User: I have an antibody Fv and its target, benzoyl-CoA oxygenase component A from Thermosediminibacteraceae, possibly just one domain. How does the starting design sit?

Target: MLVIDKTECIGCGTCFHLCPFDAIKEKHYGGKEIYEVIEESCMECLLCLKACPLRAVNWKEEDFERWDSVDKVC

Starting design: VH: QVQLQQPGTDLVKPGASVKLSCKASGYTFTHNLMHWVKQRPGQGLEWIGNIRPKSGKINQNEKFKNKATLTVDKSSSTAYMHLSSLTSEDSAVYYCAIKRYGVLYWGQGTTLTVSS VL: DIVMTQSQKFMSTSVGDRVSVTCKASQNVREVLAWYQQKPGQSPKALIYSADLRSSGVPDRFTGSGSGTDFTLTISDVQSEDLTEYFCEQLFSLPMTFGGGTKLEIK

A model of the two together, with the target as the first chain:
């Protein structure tokens, strides 16, 4: 399943505008506007993952820490 | 590793119903949509629908709305597809599949034969 | 429904050749296109996702290209095990739809 890392998201809205299934919604987090994948609507087409400029969209592997292994190495 | 176990064959009579199973392992069952696909020789592949195991939400191809019913049993990590009012046109290989990392991971398929 | 068309059902080629399999969508599907290989009696195996990204473990001789409506799977240095069937898949819009398949045969 796809998730947006709330700490990486800058709120640019690219994923929201591209999603063909309207599975991206604006949310308020920590005093800023970010985006969230609505699990019930997501078809996992990957358009948002490929388009995100900050690579904030990734796979939720097993409810572990960060699922972007590049961040863990760096 | 992802594994989707399906029975290899099933033989049924016209007019009957059948419930096809797909047992998942090697991943968290509730994290991925379960898709069902029909393949007949010479007819290509047809998407039947999907089910979200966590919520039970279904998206279904209109063509199959009166033919197929999708369910899950989260406790056994098993997806089911019930096919009703079987005819010879329902004779096909039926796959379950999950979409992960941008591609479908397919079960082995169940060959359903409607005997008349 | 988005119709996915593979206009050539059969293509003849030789080991060592370069062959291209095409897939055309009836509507813009952006890059939401995958390619699969299916050998007789087996379930499909993933090759390409997001139009041009190779799935894990897929040899470099398989490359995907295209976006929008016109897509190509190219096999360079064709091997004997590549002489089988290939089809595309879109999930830009429900229902998910597939190309009719292209079977590569020995020349």
């Amino acid at each position: 399943m796809l998730v947006i890392d709330k700490t990486e998201c800058i709120g640019c809205g690219t994923c929201f505008h591209l999603c063909p299934f309207d599975a991206i919604k604006e949310k308020h987090y920590g005093g800023k506007e970010i985006y969230e994948v609505i699990e019930e609507s997501c078809m996992e087409c990957l358009l948002c993952l490929k388009a995100c400029p900050l690579r904030a969209v990734n796979w939720k592997e097993e409810d572990f820490e960060r699922w972007d292994s590049v961040d863990k190495v760096c | 590793q992802v594994q989707l176990q399906q029975p290899g064959t099933d033989l049924v009579k016209p007019g009957a119903s059948v419930k096809l199973s797909c047992k998942a392992s090697g991943y968290t069952f509730t994290h991925n949509l379960m898709h069902w696909v029909k393949q007949r020789p010479g007819q290509g592949l047809e998407w039947i629908g999907n089910i979200r195991p966590k919520s039970g939400k279904i998206n279904q191809n209109e063509k199959f709305k009166n033919k197929a019913t999708l369910t899950v049993d989260k406790s056994s990590s098993t997806a089911y597809m019930h096919l009703s009012s079987l005819t010879s046109e329902d004779s096909a290989v039926y796959y379950c599949a999950i979409k992960r990392y941008g591609v479908l991971y397919w079960g082995q398929g169940t060959t359903l034969t409607v005997s008349s | 429904d988005i119709v996915m068309t593979q206009s050539q059902k059969f293509m003849s080629t030789s080991v060592g050749d370069r062959v291209s399999v095409t897939c055309k969508a009836s509507q813009n599907v952006r890059e939401v296109l995958a390619w699969y290989q299916q050998k007789p009696g087996q379930s499909p195996k993933a090759l390409i996702y997001s139009a041009d990204l190779r799935s894990s473990g897929v040899p470099d001789r398989f490359t995907g290209s295209g976006s929008g409506t016109d897509f190509t799977l190219t096999i360079s240095d064709v091997q004997s095990e590549d002489l089988t069937e290939y089809f595309c898949e879109q999930l830009f819009s429900l229902p998910m739809t597939f190309g009719g398949g292209t079977k590569l045969e020995i020349k």

Advisor: VH meets an acidic surface, with K54 and R100 forming salt bridges to target E39 and E61. VL covers a largely hydrophobic patch around target P20, F21, M43, L46 and L47, bordered by K50. Numbering runs sequentially along each chain. All structures and binding changes here are computed, not measured.

User: Taking this as the baseline, do VL S to T at position 50, D to P at 52 and L to Y at 94 improve recognition?

Advisor: No, predicted recognition worsens greatly. VL S50 and D52 hold target K50 by a hydrogen bond and a salt bridge, while L94 lies against target F21 and M43. Proline cannot form that bridge, but no reliable pose emerges to show what goes wrong.

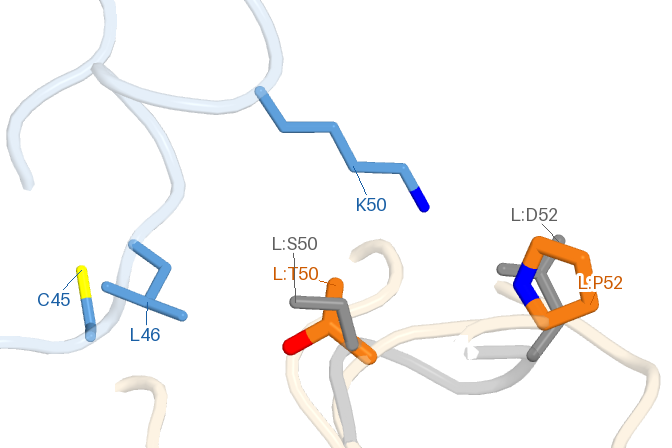
VL S to T at 50 and D to P at 52, overlaid on the baseline pose near target L46 and K50, with old side chains gray, new ones orange and the target blue. Each close-up shows one of several predicted models, with close polar atoms joined by dashes; the discussion ignores those that don't recur across predictions.

User: Should I expect VH R to G at position 52 and Y to E at 101, with VL F to L at 92, to change binding?

Advisor: Expect it to stay about the same. Glycine gives up hydrogen bonds to the backbone of target E39 and C42. VH E101 keeps target W59 but loses E61, and VL L92 keeps target P20 but loses L47. New backbone hydrogen bonds linking VH K54 and S55 to target E40 may compensate. The baseline stays.

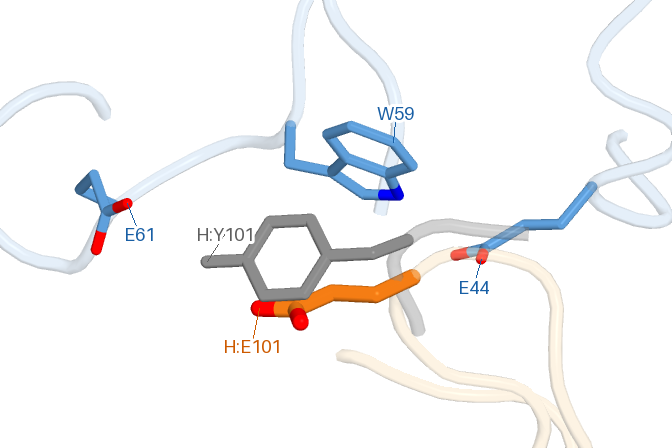
VH Y to E at 101, near target W59 and E61.

User: Tell me whether VH R to N at position 52 and N to I at 59, with VL S to D at 50, affect binding.

Advisor: They seem to: predicted binding weakens sharply. Asparagine lacks the reach and charge of VH R52 beside target E39 and E40, and VL 50 turns acidic near target K50. VH N59 only grazes target M43. With the new pose uncertain, the cause is unresolved.

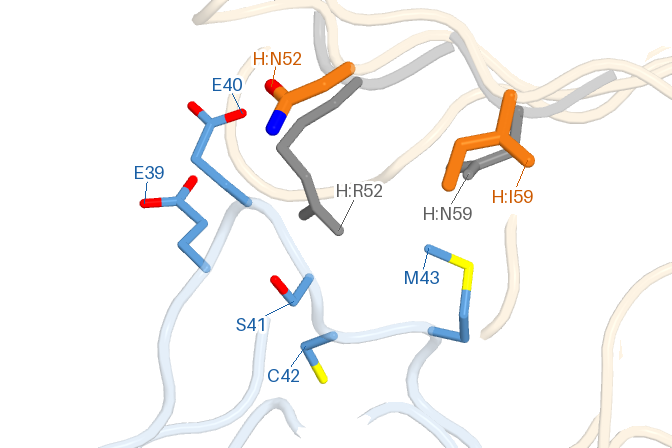
VH R to N at 52 and N to I at 59, overlaid on the baseline pose near target E39, E40 and M43.

User: True or false: VL E to V at position 31 and S to E at 50 would favor binding.

Advisor: False; they are predicted to disfavor it. VL E31 only brushes target L47 and K50. Glutamate at VL 50 could in principle pair with that lysine, but no dependable pose supports this, and the nearby leucines may suit a charge poorly.

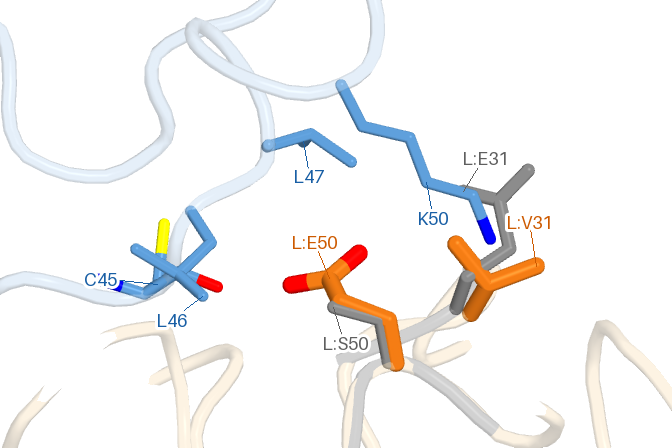
VL E to V at 31 and S to E at 50, overlaid on the baseline pose near target L46, L47 and K50.

User: Does a design with VH H to A at position 31 and N to I at 59 gain or lose affinity?

Advisor: Neither, by prediction. Alanine loses the histidine's backbone hydrogen bond with target M1 and its packing on E62, so these appear dispensable. VH I59 skims target M43 as asparagine does. Neither substitution is kept.

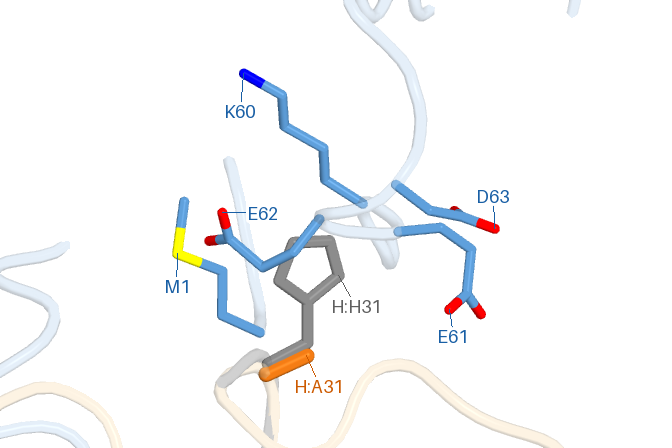
VH H to A at 31, near target M1 and E62.

User: Do VH Y to L at position 101 and VL L to Y at 94 improve recognition?

Advisor: No, modelled recognition worsens. Leucine cannot make the hydrogen bond from VH Y101 to target E61, and tyrosine at VL 94 may crowd target F21 and M43. The pose is too uncertain to confirm either explanation.

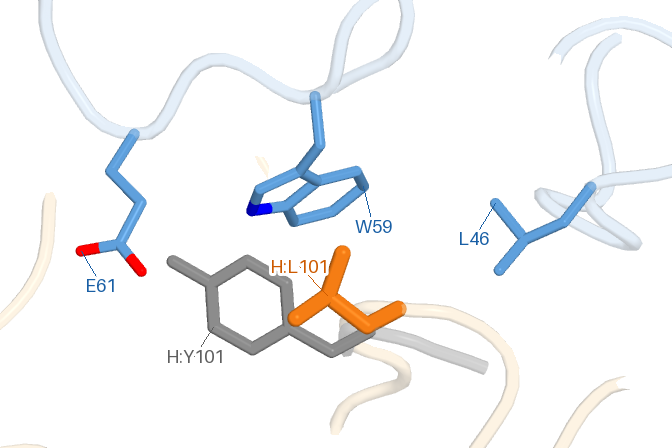
VH Y to L at 101, near target L46, W59 and E61.

User: Would VH H to V at position 31 and VL S to F at 50 leave binding intact or change it?

Advisor: They are expected to change it for the better. VL F50 packs against target L46, L47 and K50, plausibly covering hydrophobic surface that serine cannot, although the VL D52 salt bridge disappears. VH V31 keeps the backbone bond with target M1 and touches K60 and E62, while VH T30 gains a hydrogen bond to target D63. Either substitution could be responsible, and both enter the baseline.

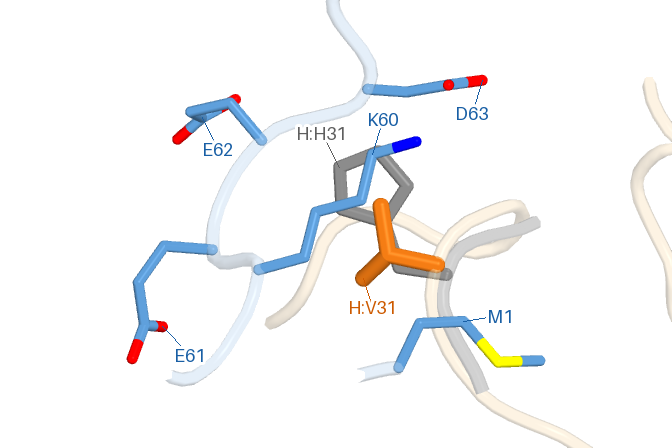
VH H to V at 31, near target M1, K60 and E62.

User: Tell me whether VH K to D at position 54 and Y to G at 101 affect binding.

Advisor: Apparently so: predicted binding is far weaker. VH K54 bridges to target E39 and D63 in the baseline, so aspartate probably brings repulsion. Glycine removes the ring resting on target W59. No convincing pose remains to separate these effects.

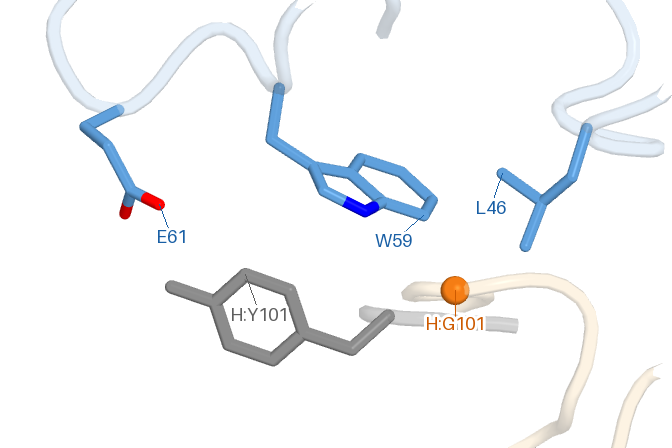
VH Y to G at 101, overlaid on the baseline pose near target W59 and E61.

User: True or false: VH Y to K at position 101 and VL R to V at 30 would favor binding.

Advisor: False; computed binding worsens. VH K101 still touches target W59 and adds F64 and a salt bridge to E65, but loses the hydrogen bond to E61. VL V30 hardly reaches target L47, which arginine packs against, and VH T30 releases target D63. The new salt bridge seemingly cannot cover these losses.

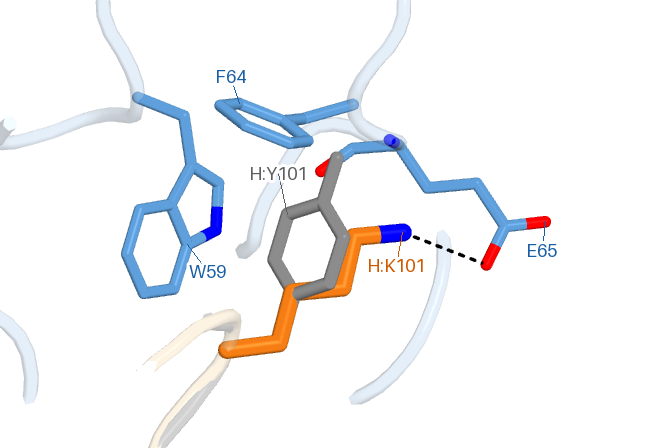
VH Y to K at 101 near target W59, F64 and E65, with the old binder overlaid on the new pose.

User: With VH N to D at position 32, L to A at 33 and K to F at 57, is affinity gained or lost?

Advisor: A large loss is predicted. Aspartate adds negative charge near target E44, alanine shortens the side chain contacting target M43, and phenylalanine cannot donate lysine's hydrogen bond to the backbone of target E40. Any could matter, as the pose is unresolved.

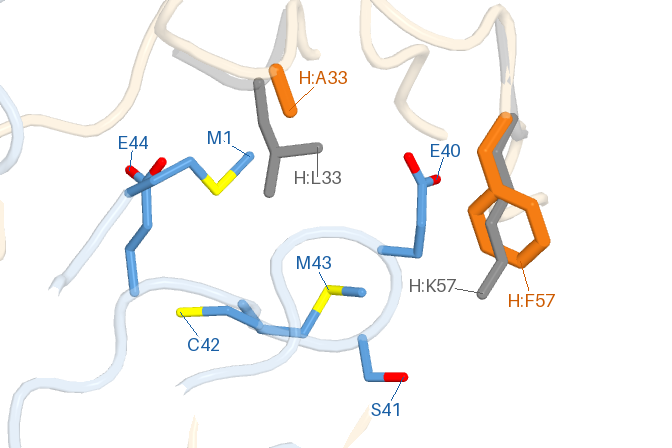
VH L to A at 33 and K to F at 57, overlaid on the baseline pose near target E40 and M43.

User: Do VH L to T at position 33, with VL R to F at 30 and V to L at 32, improve recognition?

Advisor: No, predicted recognition falls steeply. Threonine offers target M43 less hydrophobic surface. VL R30 and V32 already fit against target L47, with V32 also on C45, so different shapes may crowd the patch. There is no trustworthy pose to check this against.

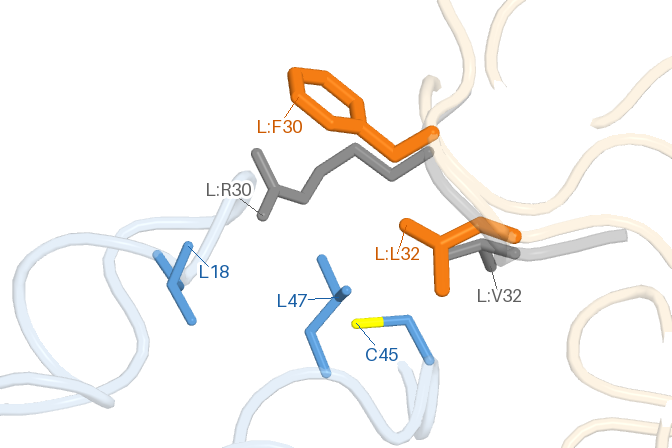
VL R to F at 30 and V to L at 32, overlaid on the baseline pose near target C45 and L47.

User: Should I expect VH K to R at position 99, with VL L to M at 53 and L to N at 91, to change binding?

Advisor: Yes, the prediction is a change for the better. VL N91 hydrogen-bonds to the backbone of target M43, which leucine only grazes. VH R99 settles against target E44, closer than lysine, while VL 53 stays marginal beside target K50. These gains may outweigh the lost contacts of VH T30 with target D63 and VL L94 with target M43. All three substitutions join the baseline.

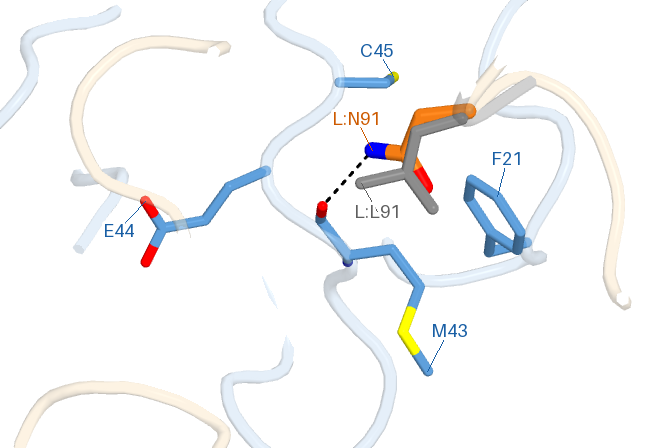
VL L to N at 91, near target F21, M43 and C45.

User: Tell me whether VH R to I at position 52 and VL E to I at 31 affect binding.

Advisor: They seem to: modelled binding weakens greatly. VH I52 touches target E40 but loses the hydrogen bonds to the E39 and C42 backbone. VH R100 also loses target E61, and both it and VH Y101 leave W59, despite new contacts such as VL I31 on target K50. Since glycine at VH 52 is tolerated in another combination, a shifted fit may matter more than those hydrogen bonds alone.

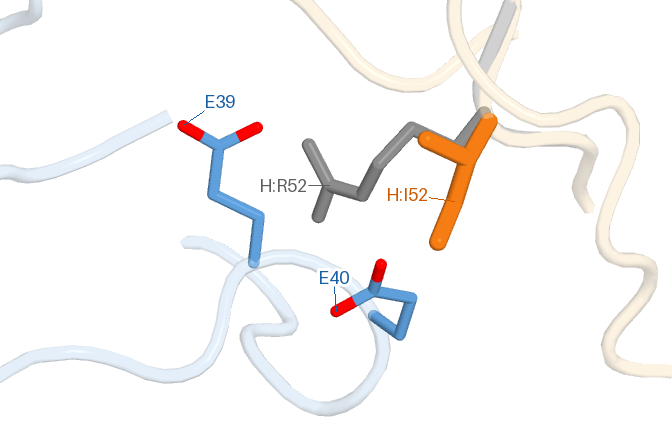
VH R to I at 52 near target E39 and E40, with the old binder overlaid on the new pose.

User: True or false: VH Y to L at position 27 and N to H at 32 would favor binding.

Advisor: True, as predicted. VH H32 packs against target E61, whereas asparagine only brushes E44. VH V31 gains target E61 and D63, and VL L94 regains target M43, though VH R100 leaves target W59. VH 27 makes no lasting contact before or after, so any contribution is probably indirect. Both are carried forward.

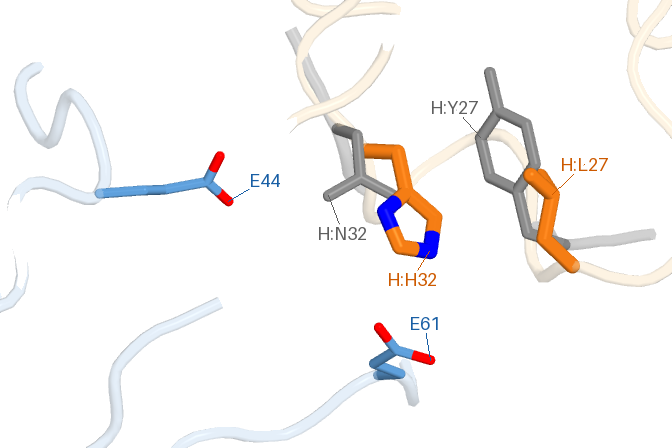
VH Y to L at 27 and N to H at 32, with target E44 and E61.

User: Does a design with VH T to Q at position 28, V to N at 31 and G to D at 56 gain or lose affinity?

Advisor: It gains predicted affinity. VH Q28 packs on target E62 and forms a backbone hydrogen bond with it, where threonine makes only glancing contacts nearby. VH N31 keeps target M1 and trades valine's packing on E61 through D63 for a hydrogen bond to E62, which VH H32 now also bonds. This polar cluster plausibly explains the gain, as VH D56 stays clear of the target. This becomes the baseline.

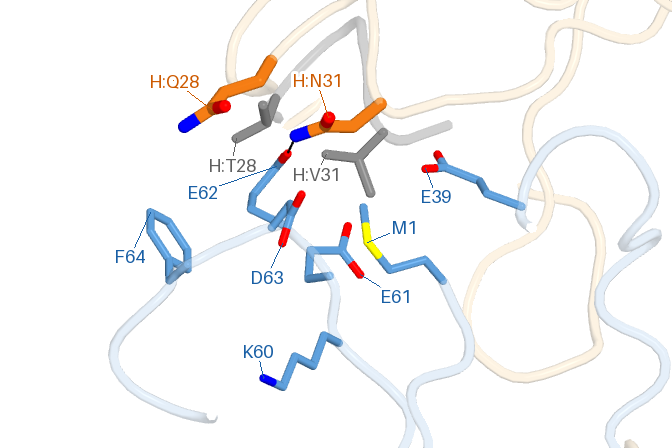
VH T to Q at 28 and V to N at 31, near target M1, E61, E62 and D63.

User: Do VH R to L at position 100 and VL Y to M at 49 improve recognition?

Advisor: No, predicted recognition is much worse. The VH R100 salt bridge to target E61 and the VL Y49 packing on target L46 both vanish, with neither replacement holding a contact. VH Q28 and N31 also lose target E62 and M1, respectively, suggesting wider loosening.

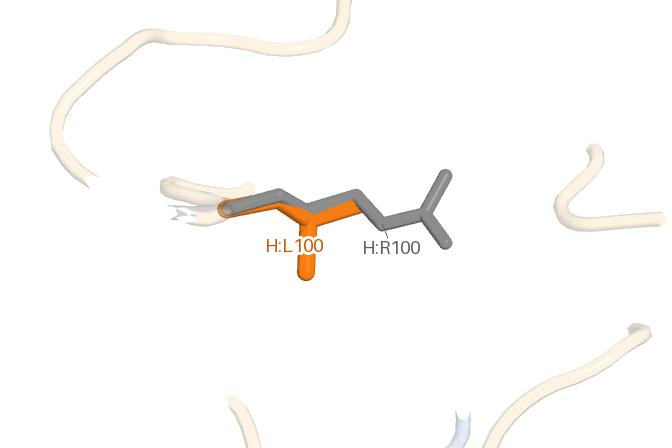
VH R to L at 100, with the old binder overlaid on the new pose and no target residue close enough to draw.

User: Which design is best overall, and what does this target want?

Advisor: The best carries VH L27, Q28, N31, H32, D56 and R99 with VL F50, M53 and N91. Its predicted binding is far better than the start's, and its interface is modelled with confidence.

Final design: VH: QVQLQQPGTDLVKPGASVKLSCKASGLQFTNHLMHWVKQRPGQGLEWIGNIRPKSDKINQNEKFKNKATLTVDKSSSTAYMHLSSLTSEDSAVYYCAIRRYGVLYWGQGTTLTVSS VL: DIVMTQSQKFMSTSVGDRVSVTCKASQNVREVLAWYQQKPGQSPKALIYFADMRSSGVPDRFTGSGSGTDFTLTISDVQSEDLTEYFCEQNFSLPMTFGGGTKLEIK

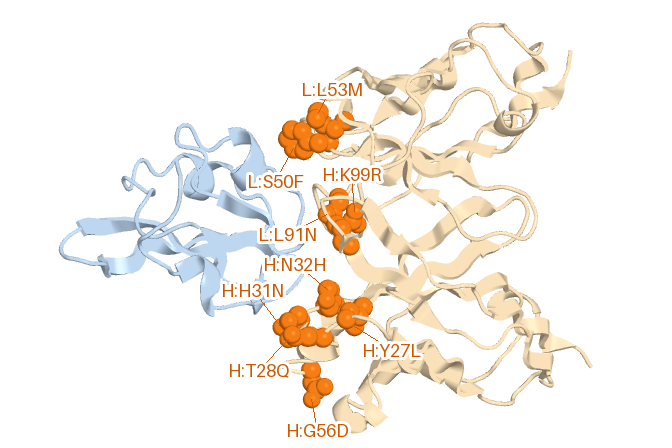
The whole final complex, with the target pale blue, the binder pale orange and side chains differing from the start as orange spheres.

The predictions favor basic and hydrogen-bonding residues against the target's acidic loops and helix: VH R52 and K54 at E39 and E40, R99 at E44, R100 at E61, and Q28, N31 and H32 around E62.

On the hydrophobic side, they favor rings at VH 101 and VL 49, 50 and 92, covering target W59, L46, L47 and P20. VL R30, V32 and L94 complete the packing, with VL N91 bonding to the target M43 backbone.

They disfavor designs with an acid at VH 32, VH 54 or VL 50, a smaller side chain at VH 33, tyrosine at VL 94, or leucine at VH 100. Every substitution comes in a combination, so each single-position preference remains an inference.